Engineer: The target is bacteriophage lambda head decoration protein D: MADNLTNTAESLLLNWLHGVGTPTRPTTPLKVALVTVNGTDAAAGTEVTGGSYARQNITLTSSTGGSGVSNDADILFTGMPATTIVGIEVWDSAGTPVRLWHGPLAASKTVAANDEFKLAAGDVDLAIG

The starting minibinder is: SEPLRRLGKAILKLLADRMMTFFQMEEGKLTPKQVEDNLKTGREMHDSLMNDPYLSEYDRQNLKKRHAEFRVLAKAHLAALKAQ

Computed backbone of the complex, before any changes:
Amino acid sequence: MADNLTNTAESLLLNWLHGVGTPTRPTTPLKVALVTVNGTDAAAGTEVTGGSYARQNITLTSSTGGSGVSNDADILFTGMPATTIVGIEVWDSAGTPVRLWHGPLAASKTVAANDEFKLAAGDVDLAIG
Amino acid sequence: SEPLRRLGKAILKLLADRMMTFFQMEEGKLTPKQVEDNLKTGREMHDSLMNDPYLSEYDRQNLKKRHAEFRVLAKAHLAALKAQ
């Protein structure tokens, strides 16, 4: 079973539900990070570094009543370092960003220095259970 | 237990859906139709949870509170979009 929410994201939602402490919403915009080693529910993976790599904004489909959401537009990473990408993570934009989702790519992708890497619309599936 | 695990996931699914919809509304990313569709879908998910025999009274009351709060925010947002 793969539940793409991180433990932190689950805690945020349950705290919000129950009013425990001050409810904290993730800070927008949400961004996709690329990883060379996949994270787990509990720990972040190893994020790509080098070149002109930077996290990129994700825009999501409207909610669809439990079918999950996905990116509704292409997400383009330019100026990549030479690396092999194995997965993604979704982070918020807080002063100390919070990791909300994670998951592997269907197949890893090796890129050369200065390549572009694209996640086409629909490639990032944010499923819950 | 499997029924409790399924319930927990369904609750998380509704909460995540509500939070994402709220963020998209704040960013101005939703059309009036998308807001209306999200209200409909959210109500369907909420009603399904209210009928779950494993739902505790504590979670039932909290879910009712979050649902009412979301409906107020979404309807106010929809009214503002229609006034533009």
């Amino acid at each position: 079973m793969a539940d793409n929410l991180t433990n932190t994201a689950e805690s945020l939602l349950l705290n919000w539900l129950h009013g425990v402490g001050t409810p904290t919403r993730p800070t927008t915009p949400l961004k996709v990070a690329l990883v060379t080693v996949n994270g787990t529910d509990a720990a972040a993976g190893t994020e790509v570094t080098g070149g002109s790599y930077a996290r990129q904004n994700i825009t999501l489909t409207s909610s669809t009543g439990g079918s999950g959401v996905s990116n509704d537009a292409d997400i383009l990473f330019t100026g990549m370092p030479a690396t092999t990408i194995v997965g993604i993570e979704v982070w918020d934009s807080a002063g100390t960003p919070v990791r909300l989702w994670h998951g592997p790519l269907a197949a890893s992708k090796t890129v050369a220095a200065n390549d572009e890497f694209k996640l086409a619309a629909g490639d990032v599936d944010l499923a819950i259970g | 237990s499997e029924p409790l695990r399924r319930l927990g996931k369904a609750i998380l699914k509704l909460l995540a859906d509500r939070m994402m919809t709220f963020f998209q509304m704040e960013e101005g990313k939703l059309t009036p139709k998308q807001v209306e569709d999200n209200l409909k879908t959210g109500r369907e998910m909420h009603d399904s949870l209210m009928n779950d025999p494993y739902l505790s009274e504590y979670d039932r009351q909290n879910l009712k509170k979050r649902h009412a709060e979301f409906r107020v925010l979404a309807k106010a947002h929809l009214a503002a979009l229609k006034a533009q």

Analyst: Every structure and outcome here is predicted by computer, with no measurement of binding behind it.

Engineer: What happens on mutating the binder's leucine 73 to glutamate?

Analyst: Leu73, in helix 3, has no steady target contact. The variant ranks better and becomes the parent sequence. Glu73 forms a salt bridge with target Arg25, which probably explains the gain.

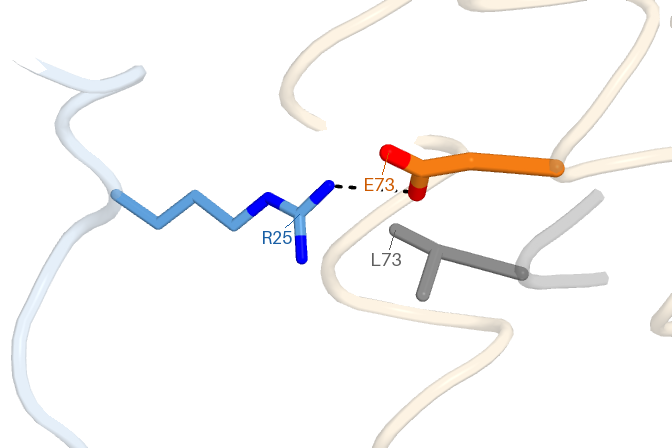
Leucine 73 to glutamate beside target Arg25, with the old side chain gray, the new one orange and target residues blue. Throughout, dashed lines are the polar contacts of just the one model drawn; the text counts only contacts that most of the models share.

Engineer: How about phenylalanine 23 to proline with glutamate 69 to arginine?

Analyst: Phe23 in helix 1 rests against target Thr28 and Leu30, while the binder's Glu69 in helix 3 makes no lasting contact. This ranks far worse, with no reliable placement of the binder. Proline may disrupt the helix, but the two effects cannot be separated.

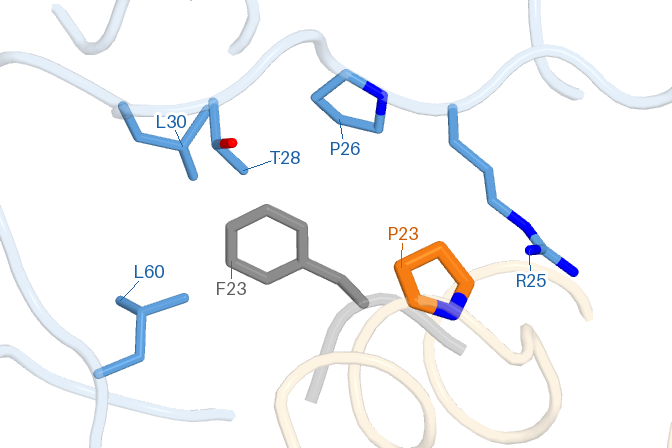
Phenylalanine 23 to proline, overlaid on the parent's pose, near target Pro26, Thr28 and Leu30.

Engineer: And leucine 15 to isoleucine with threonine 41 to tyrosine?

Analyst: Leu15 in helix 1 meets target Leu13, Trp16 and Leu17; Thr41 in helix 2 touches target Gly65. The pair ranks far worse and leaves the binding mode uncertain. Isoleucine's branching near the backbone or tyrosine's bulk could be responsible.

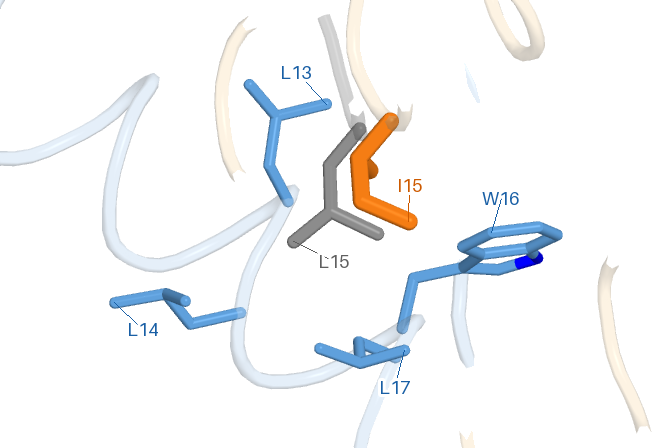
Leucine 15 to isoleucine among target Leu13, Leu14, Trp16 and Leu17.

Engineer: What does aspartate 17 to phenylalanine do?

Analyst: Asp17 in helix 1 hydrogen-bonds to target Ser63 and touches Gly66. The ranking is about the same, so the parent sequence stays. The ring only grazes target Gly66, and binder Thr41 loses target Gly65. This small-residue loop seems to offer an aromatic group here little to bury against.

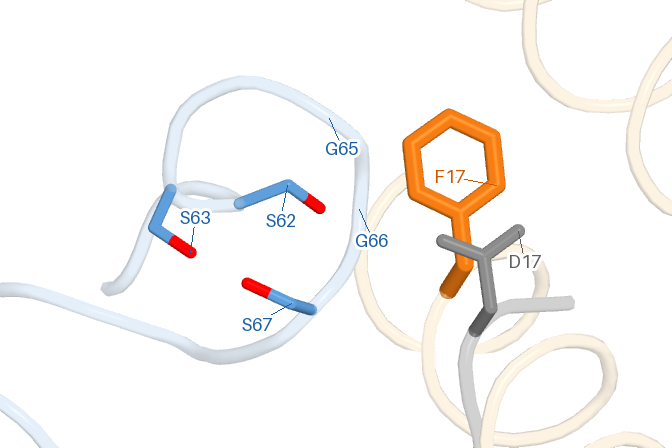
Aspartate 17 to phenylalanine near target Ser63, Gly65 and Gly66.

Engineer: What about glutamate 26 to arginine?

Analyst: Glu26, late in helix 1, makes a salt bridge with target Arg25. Reversing the charge ranks far worse, and no dependable complex emerges. It likely replaces attraction with repulsion.

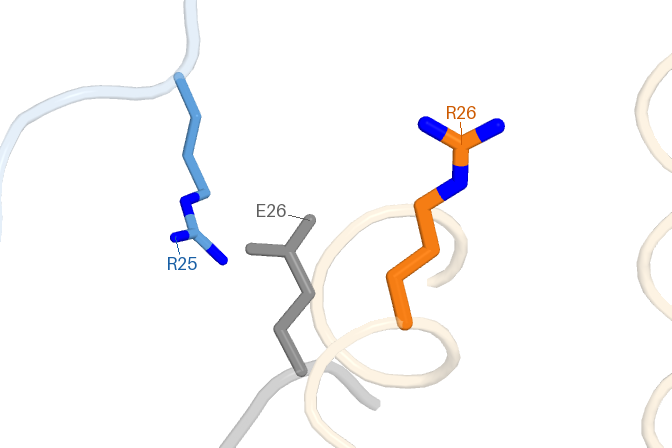
Glutamate 26 to arginine beside target Arg25.

Engineer: And tyrosine 58 to glutamine?

Analyst: Tyr58 in helix 3 lies against target His18. The variant ranks worse. Glutamine keeps no steady contact, suggesting that the histidine is better served by a broad ring than by a flexible polar chain.

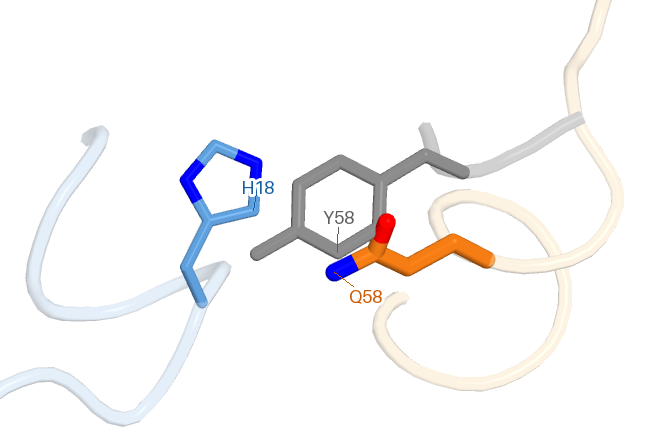
Tyrosine 58 to glutamine beside target His18.

Engineer: How does methionine 20 to glycine fare with asparagine 62 to aspartate?

Analyst: Met20 in helix 1 reaches target Leu60 and Trp101; Asn62 in helix 3 meets target Leu17 and His18. Together they rank far worse, without a trustworthy pose. Glycine removes a hydrophobic side chain and can loosen a helix, while aspartate puts charge beside a leucine. Either could hurt.

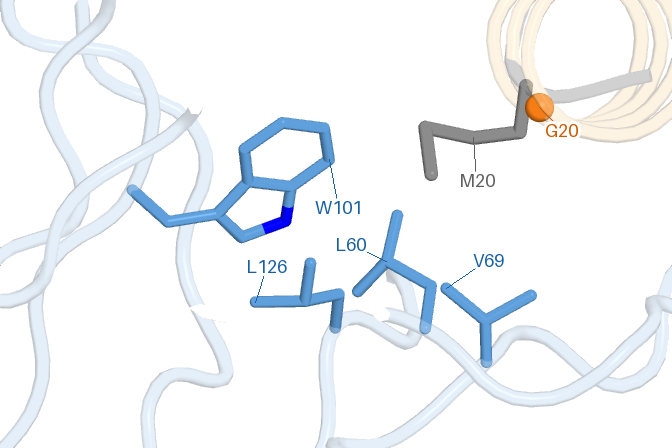
Methionine 20 to glycine, overlaid on the parent's pose, near target Leu60, Val69, Trp101 and Leu126.

Engineer: What about leucine 12 to valine with phenylalanine 22 to glycine?

Analyst: Both sit in helix 1, where Leu12 covers target Glu10, Leu13 and Leu14, and Phe22 covers target Trp16 and Arg25. This combination ranks worse. Valine misses target Leu13, and glycine only brushes Arg25. Binder Asp17 and Arg18 also lose target Ser63 and Trp16, respectively. Reduced packing is the likely cost, though neither mutation is isolated.

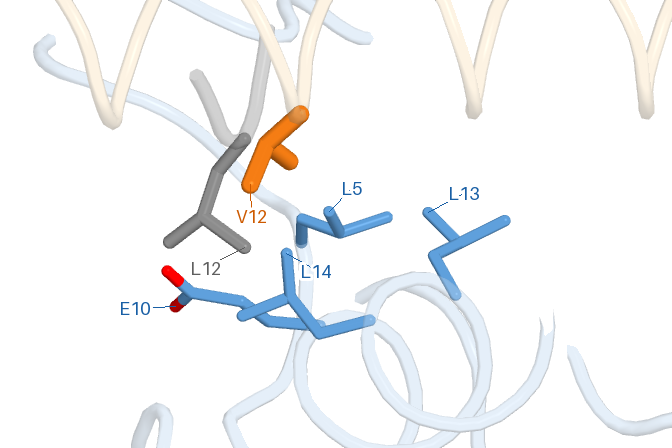
Leucine 12 to valine near target Glu10, Leu13 and Leu14.

Engineer: And methionine 19 to tryptophan with phenylalanine 23 to tryptophan?

Analyst: Met19 in helix 1 contacts target Leu13, Trp16, Arg25 and Pro26. Phe23, a turn along, touches target Thr28 and Leu30. The variant ranks far better and is the new parent sequence.

Both tryptophans keep those contacts. Trp19 adds target Leu12, and Trp23 adds target Pro26, Leu60, Leu100 and Trp101. Jointly they appear to cover the hydrophobic surface more fully, outweighing a lost salt bridge between binder Lys29 and target Asp72.

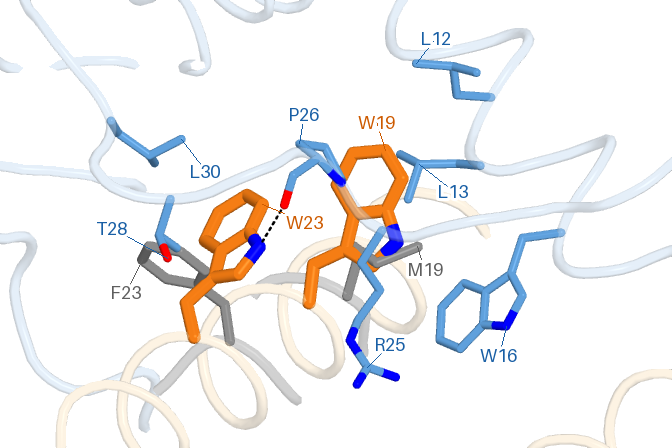
Methionine 19 to tryptophan and phenylalanine 23 to tryptophan near target Leu12, Trp16, Pro26 and Leu30.

Engineer: What comes of leucine 15 to tyrosine?

Analyst: Leu15 still nestles against target Leu13, Trp16 and Leu17. Tyrosine ranks far worse. It loses target Leu13, and binder Arg18 loses target Trp16, although binder Met20 gains target Trp101. The longer, polar-tipped ring probably fits this spot poorly.

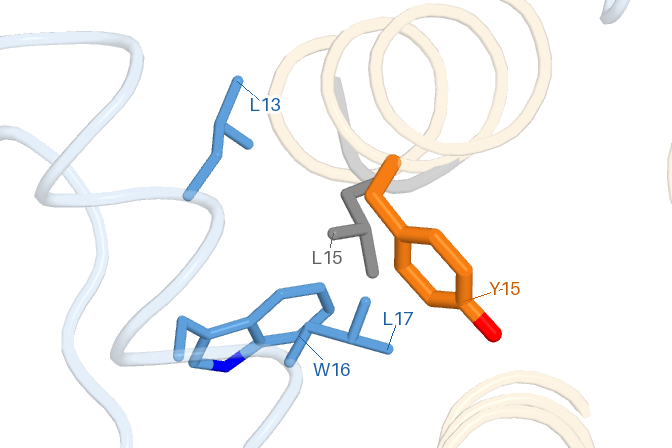
Leucine 15 to tyrosine among target Leu13, Trp16 and Leu17.

Engineer: And lysine 29 to glutamate?

Analyst: Lys29, in the loop after helix 1, leans on target Thr59. This mutation ranks far worse. Glutamate keeps that contact but sits close to target Asp72. Repulsion plausibly outweighs the new contacts from binder Glu27 to target Thr28 and binder Met45 to target Gly66.

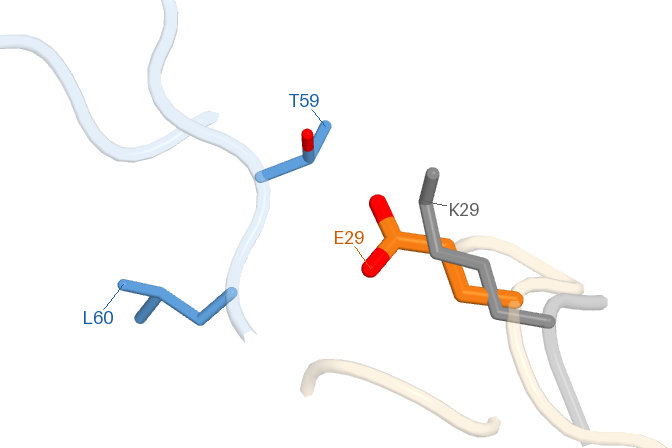
Lysine 29 to glutamate near target Thr59 and Leu60.

Engineer: How about leucine 12 to glutamate?

Analyst: Leu12 lies across target Glu10, Leu13 and Leu14. Its replacement ranks worse. Glutamate loses both leucines and sits near target Asp3 and Glu10, apparently trading hydrophobic contact for charge repulsion.

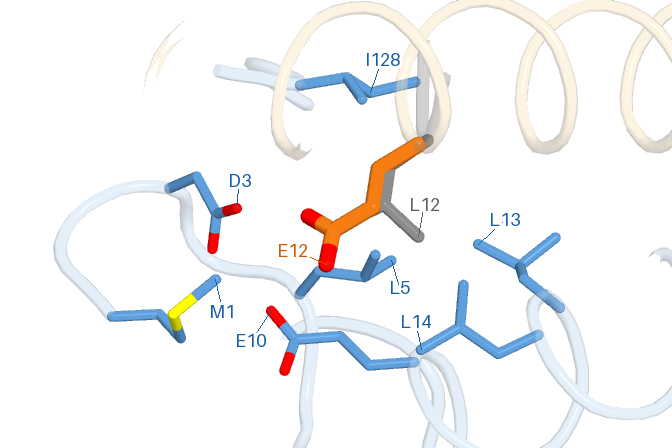
Leucine 12 to glutamate near target Asp3, Glu10, Leu13 and Leu14.

Engineer: What about leucine 12 to methionine with methionine 20 to serine?

Analyst: Leu12 has those same partners, and binder Met20 now touches target Leu60, Ser63 and Val69. The variant ranks far worse, with its docking unresolved. Small, polar serine may leave hydrophobic surface uncovered, but the mutation at 12 could contribute too.

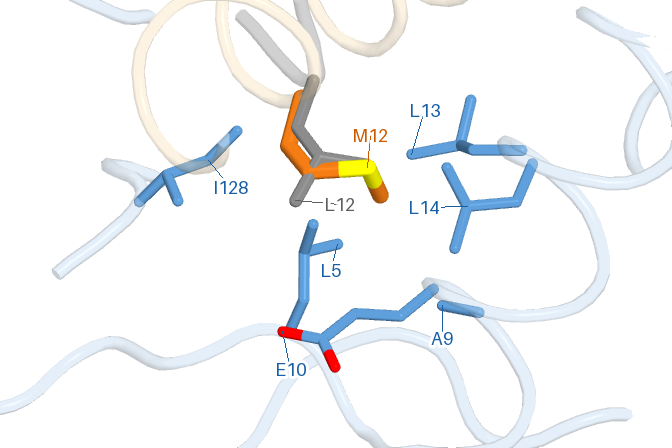
Leucine 12 to methionine near target Glu10, Leu13 and Leu14.

Engineer: And leucine 63 to arginine?

Analyst: Leu63 in helix 3 presses against target Leu17. Arginine ranks far worse, and the binder cannot be placed with confidence. Burying a charge where two leucines met is probably costly.

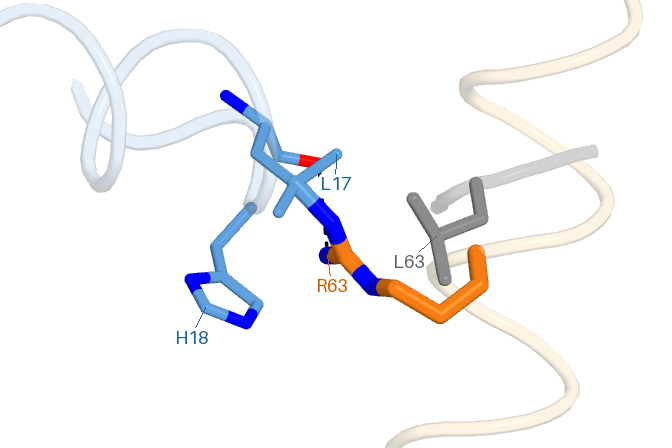
Leucine 63 to arginine beside target Leu17 and His18.

Engineer: What does leucine 15 to glutamate do?

Analyst: It replaces the side chain that meets target Leu13, Trp16 and Leu17, and it ranks far worse. No reliable arrangement is predicted. That nonpolar patch likely cannot compensate a carboxylate for losing its surrounding water.

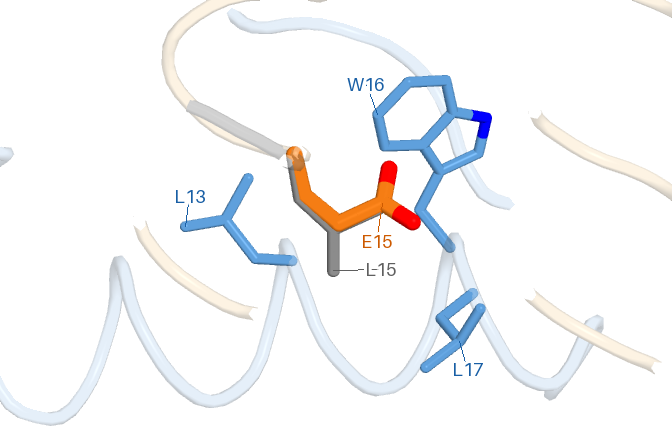
Leucine 15 to glutamate, overlaid on the parent's pose, among target Leu13, Trp16 and Leu17.

Engineer: How about tryptophan 23 to isoleucine with glutamine 24 to methionine?

Analyst: Trp23 touches target Pro26, Thr28, Leu30, Leu60, Leu100 and Trp101. Its helix neighbor Gln24 hydrogen-bonds to the target's Leu60 backbone. The pair ranks better and takes over as the parent sequence.

Ile23 gives up only target Leu100 and Trp101, while Met24 spreads over target Leu60, Thr61, Ser62 and Val69. Binder Met20 exchanges target Leu60 for Trp101, and binder Lys29 regains its salt bridge with target Asp72. Sharing the packing among several side chains may suit this surface, though neither mutation can take sole credit.

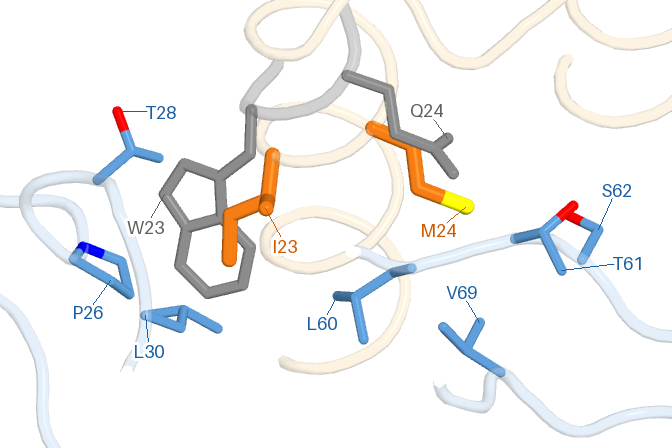
Tryptophan 23 to isoleucine and glutamine 24 to methionine near target Pro26, Leu30, Leu60 and Val69.

Engineer: And lysine 29 to threonine?

Analyst: Lys29 now touches target Thr59 and pairs with Asp72. Threonine ranks better and joins the parent sequence. It hydrogen-bonds to the target's Leu60 backbone, while binder Gln34 and Asp37 in helix 2 gain hydrogen bonds to the target backbone at Ser62 and Gly65. A short, neutral side chain may let this region settle closer, more than repaying the lost salt bridge.

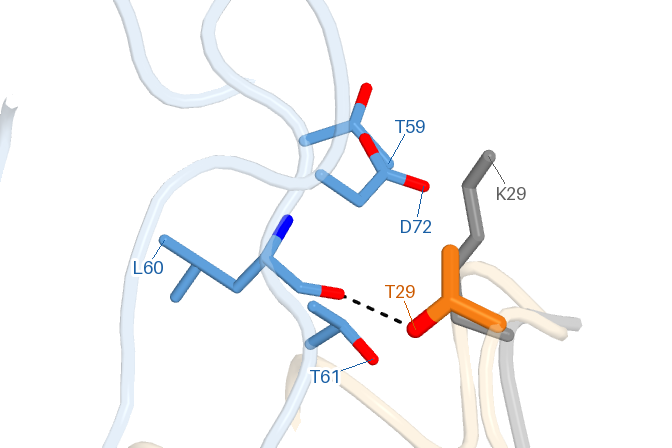
Lysine 29 to threonine near target Thr59, Leu60, Thr61 and Asp72.

Engineer: What about tryptophan 19 to methionine with leucine 30 to tyrosine?

Analyst: Trp19 contacts target Ala9, Leu12, Leu13, Trp16, Pro26 and Leu100. The binder's loop residue Leu30 just skims target Thr61 and Ser62. This variant ranks far worse.

Met19 retains only target Leu13 and Pro26, while Tyr30 meets target Thr59 and hydrogen-bonds to the Leu60 backbone. Binder Leu12 and Met24 each lose a partner, and Met20 swaps one. Losing the large ring is the likeliest cause, but tyrosine may share the blame.

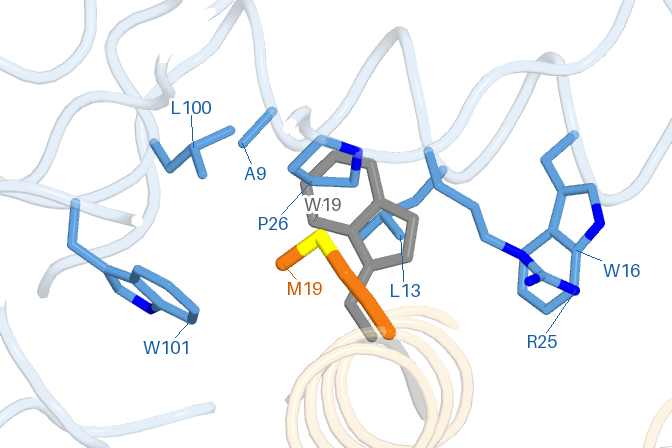
Tryptophan 19 to methionine near target Ala9, Leu13, Trp16, Pro26 and Leu100.

Engineer: And lysine 13 to arginine?

Analyst: Lys13 in helix 1 makes only glancing contact with target Ile128 and Gly129. The ranking is essentially unchanged, and the parent sequence stays. Arginine finds no steady partner, so this position seems peripheral.

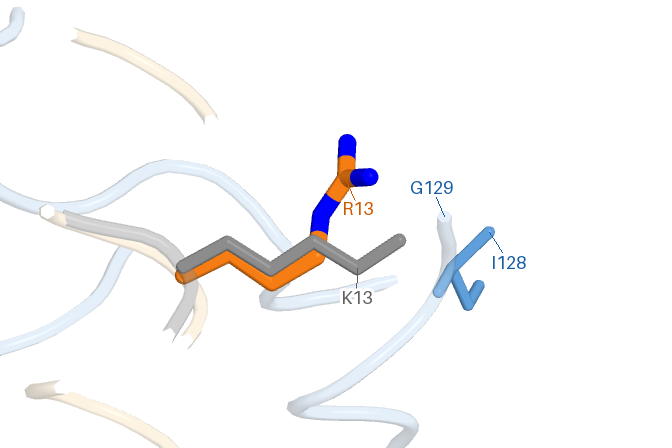
Lysine 13 to arginine near target Ile128 and Gly129.

Engineer: Which design is best overall?

Analyst: The one combining methionine 19 to tryptophan, phenylalanine 23 to isoleucine, glutamine 24 to methionine, lysine 29 to threonine and leucine 73 to glutamate. It ranks far better than the start and has a confidently predicted interface. Its sequence is: SEPLRRLGKAILKLLADRWMTFIMMEEGTLTPKQVEDNLKTGREMHDSLMNDPYLSEYDRQNLKKRHAEFRVEAKAHLAALKAQ

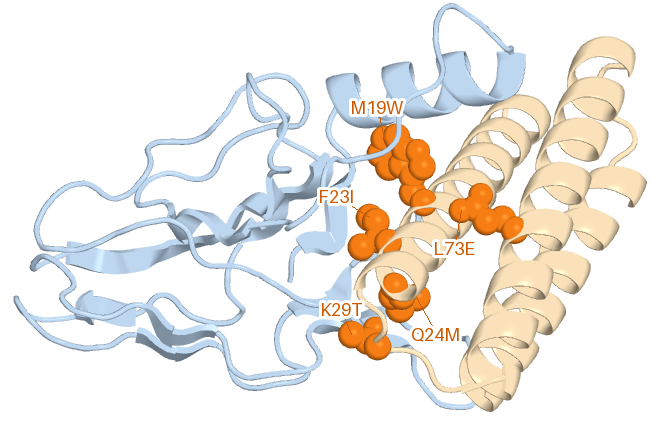
The final complex, with the target pale blue, the binder pale orange and side chains that differ from the start as orange spheres.

Engineer: What does this target want from a binder?

Analyst: The predictions favor a hydrophobic face on helix 1. That means leucines at 12 and 15 against the target helix around Leu13, and tryptophan at 19 spanning from that helix to target Pro26 and Leu100. Binder Met20, Phe22, Ile23 and Met24 extend the face, though the evidence for these and for Trp19 comes from paired mutations. On helix 3, the favored choices are an aromatic ring at 58 against target His18 and leucine at 63 against target Leu17.

Around that core, they favor glutamate at 73 for target Arg25, and keeping glutamate at 26, which pairs with that arginine early on and hydrogen-bonds to target Thr28 in the best design. Binder position 29 does best with a small, neutral side chain that can hydrogen-bond to the target backbone.

The predictions argue against glutamate at binder positions 12, 15 or 29, arginine at 26 or 63, and tyrosine at 15. Less directly, they also disfavor proline, glycine or serine in place of helix 1's large hydrophobic residues.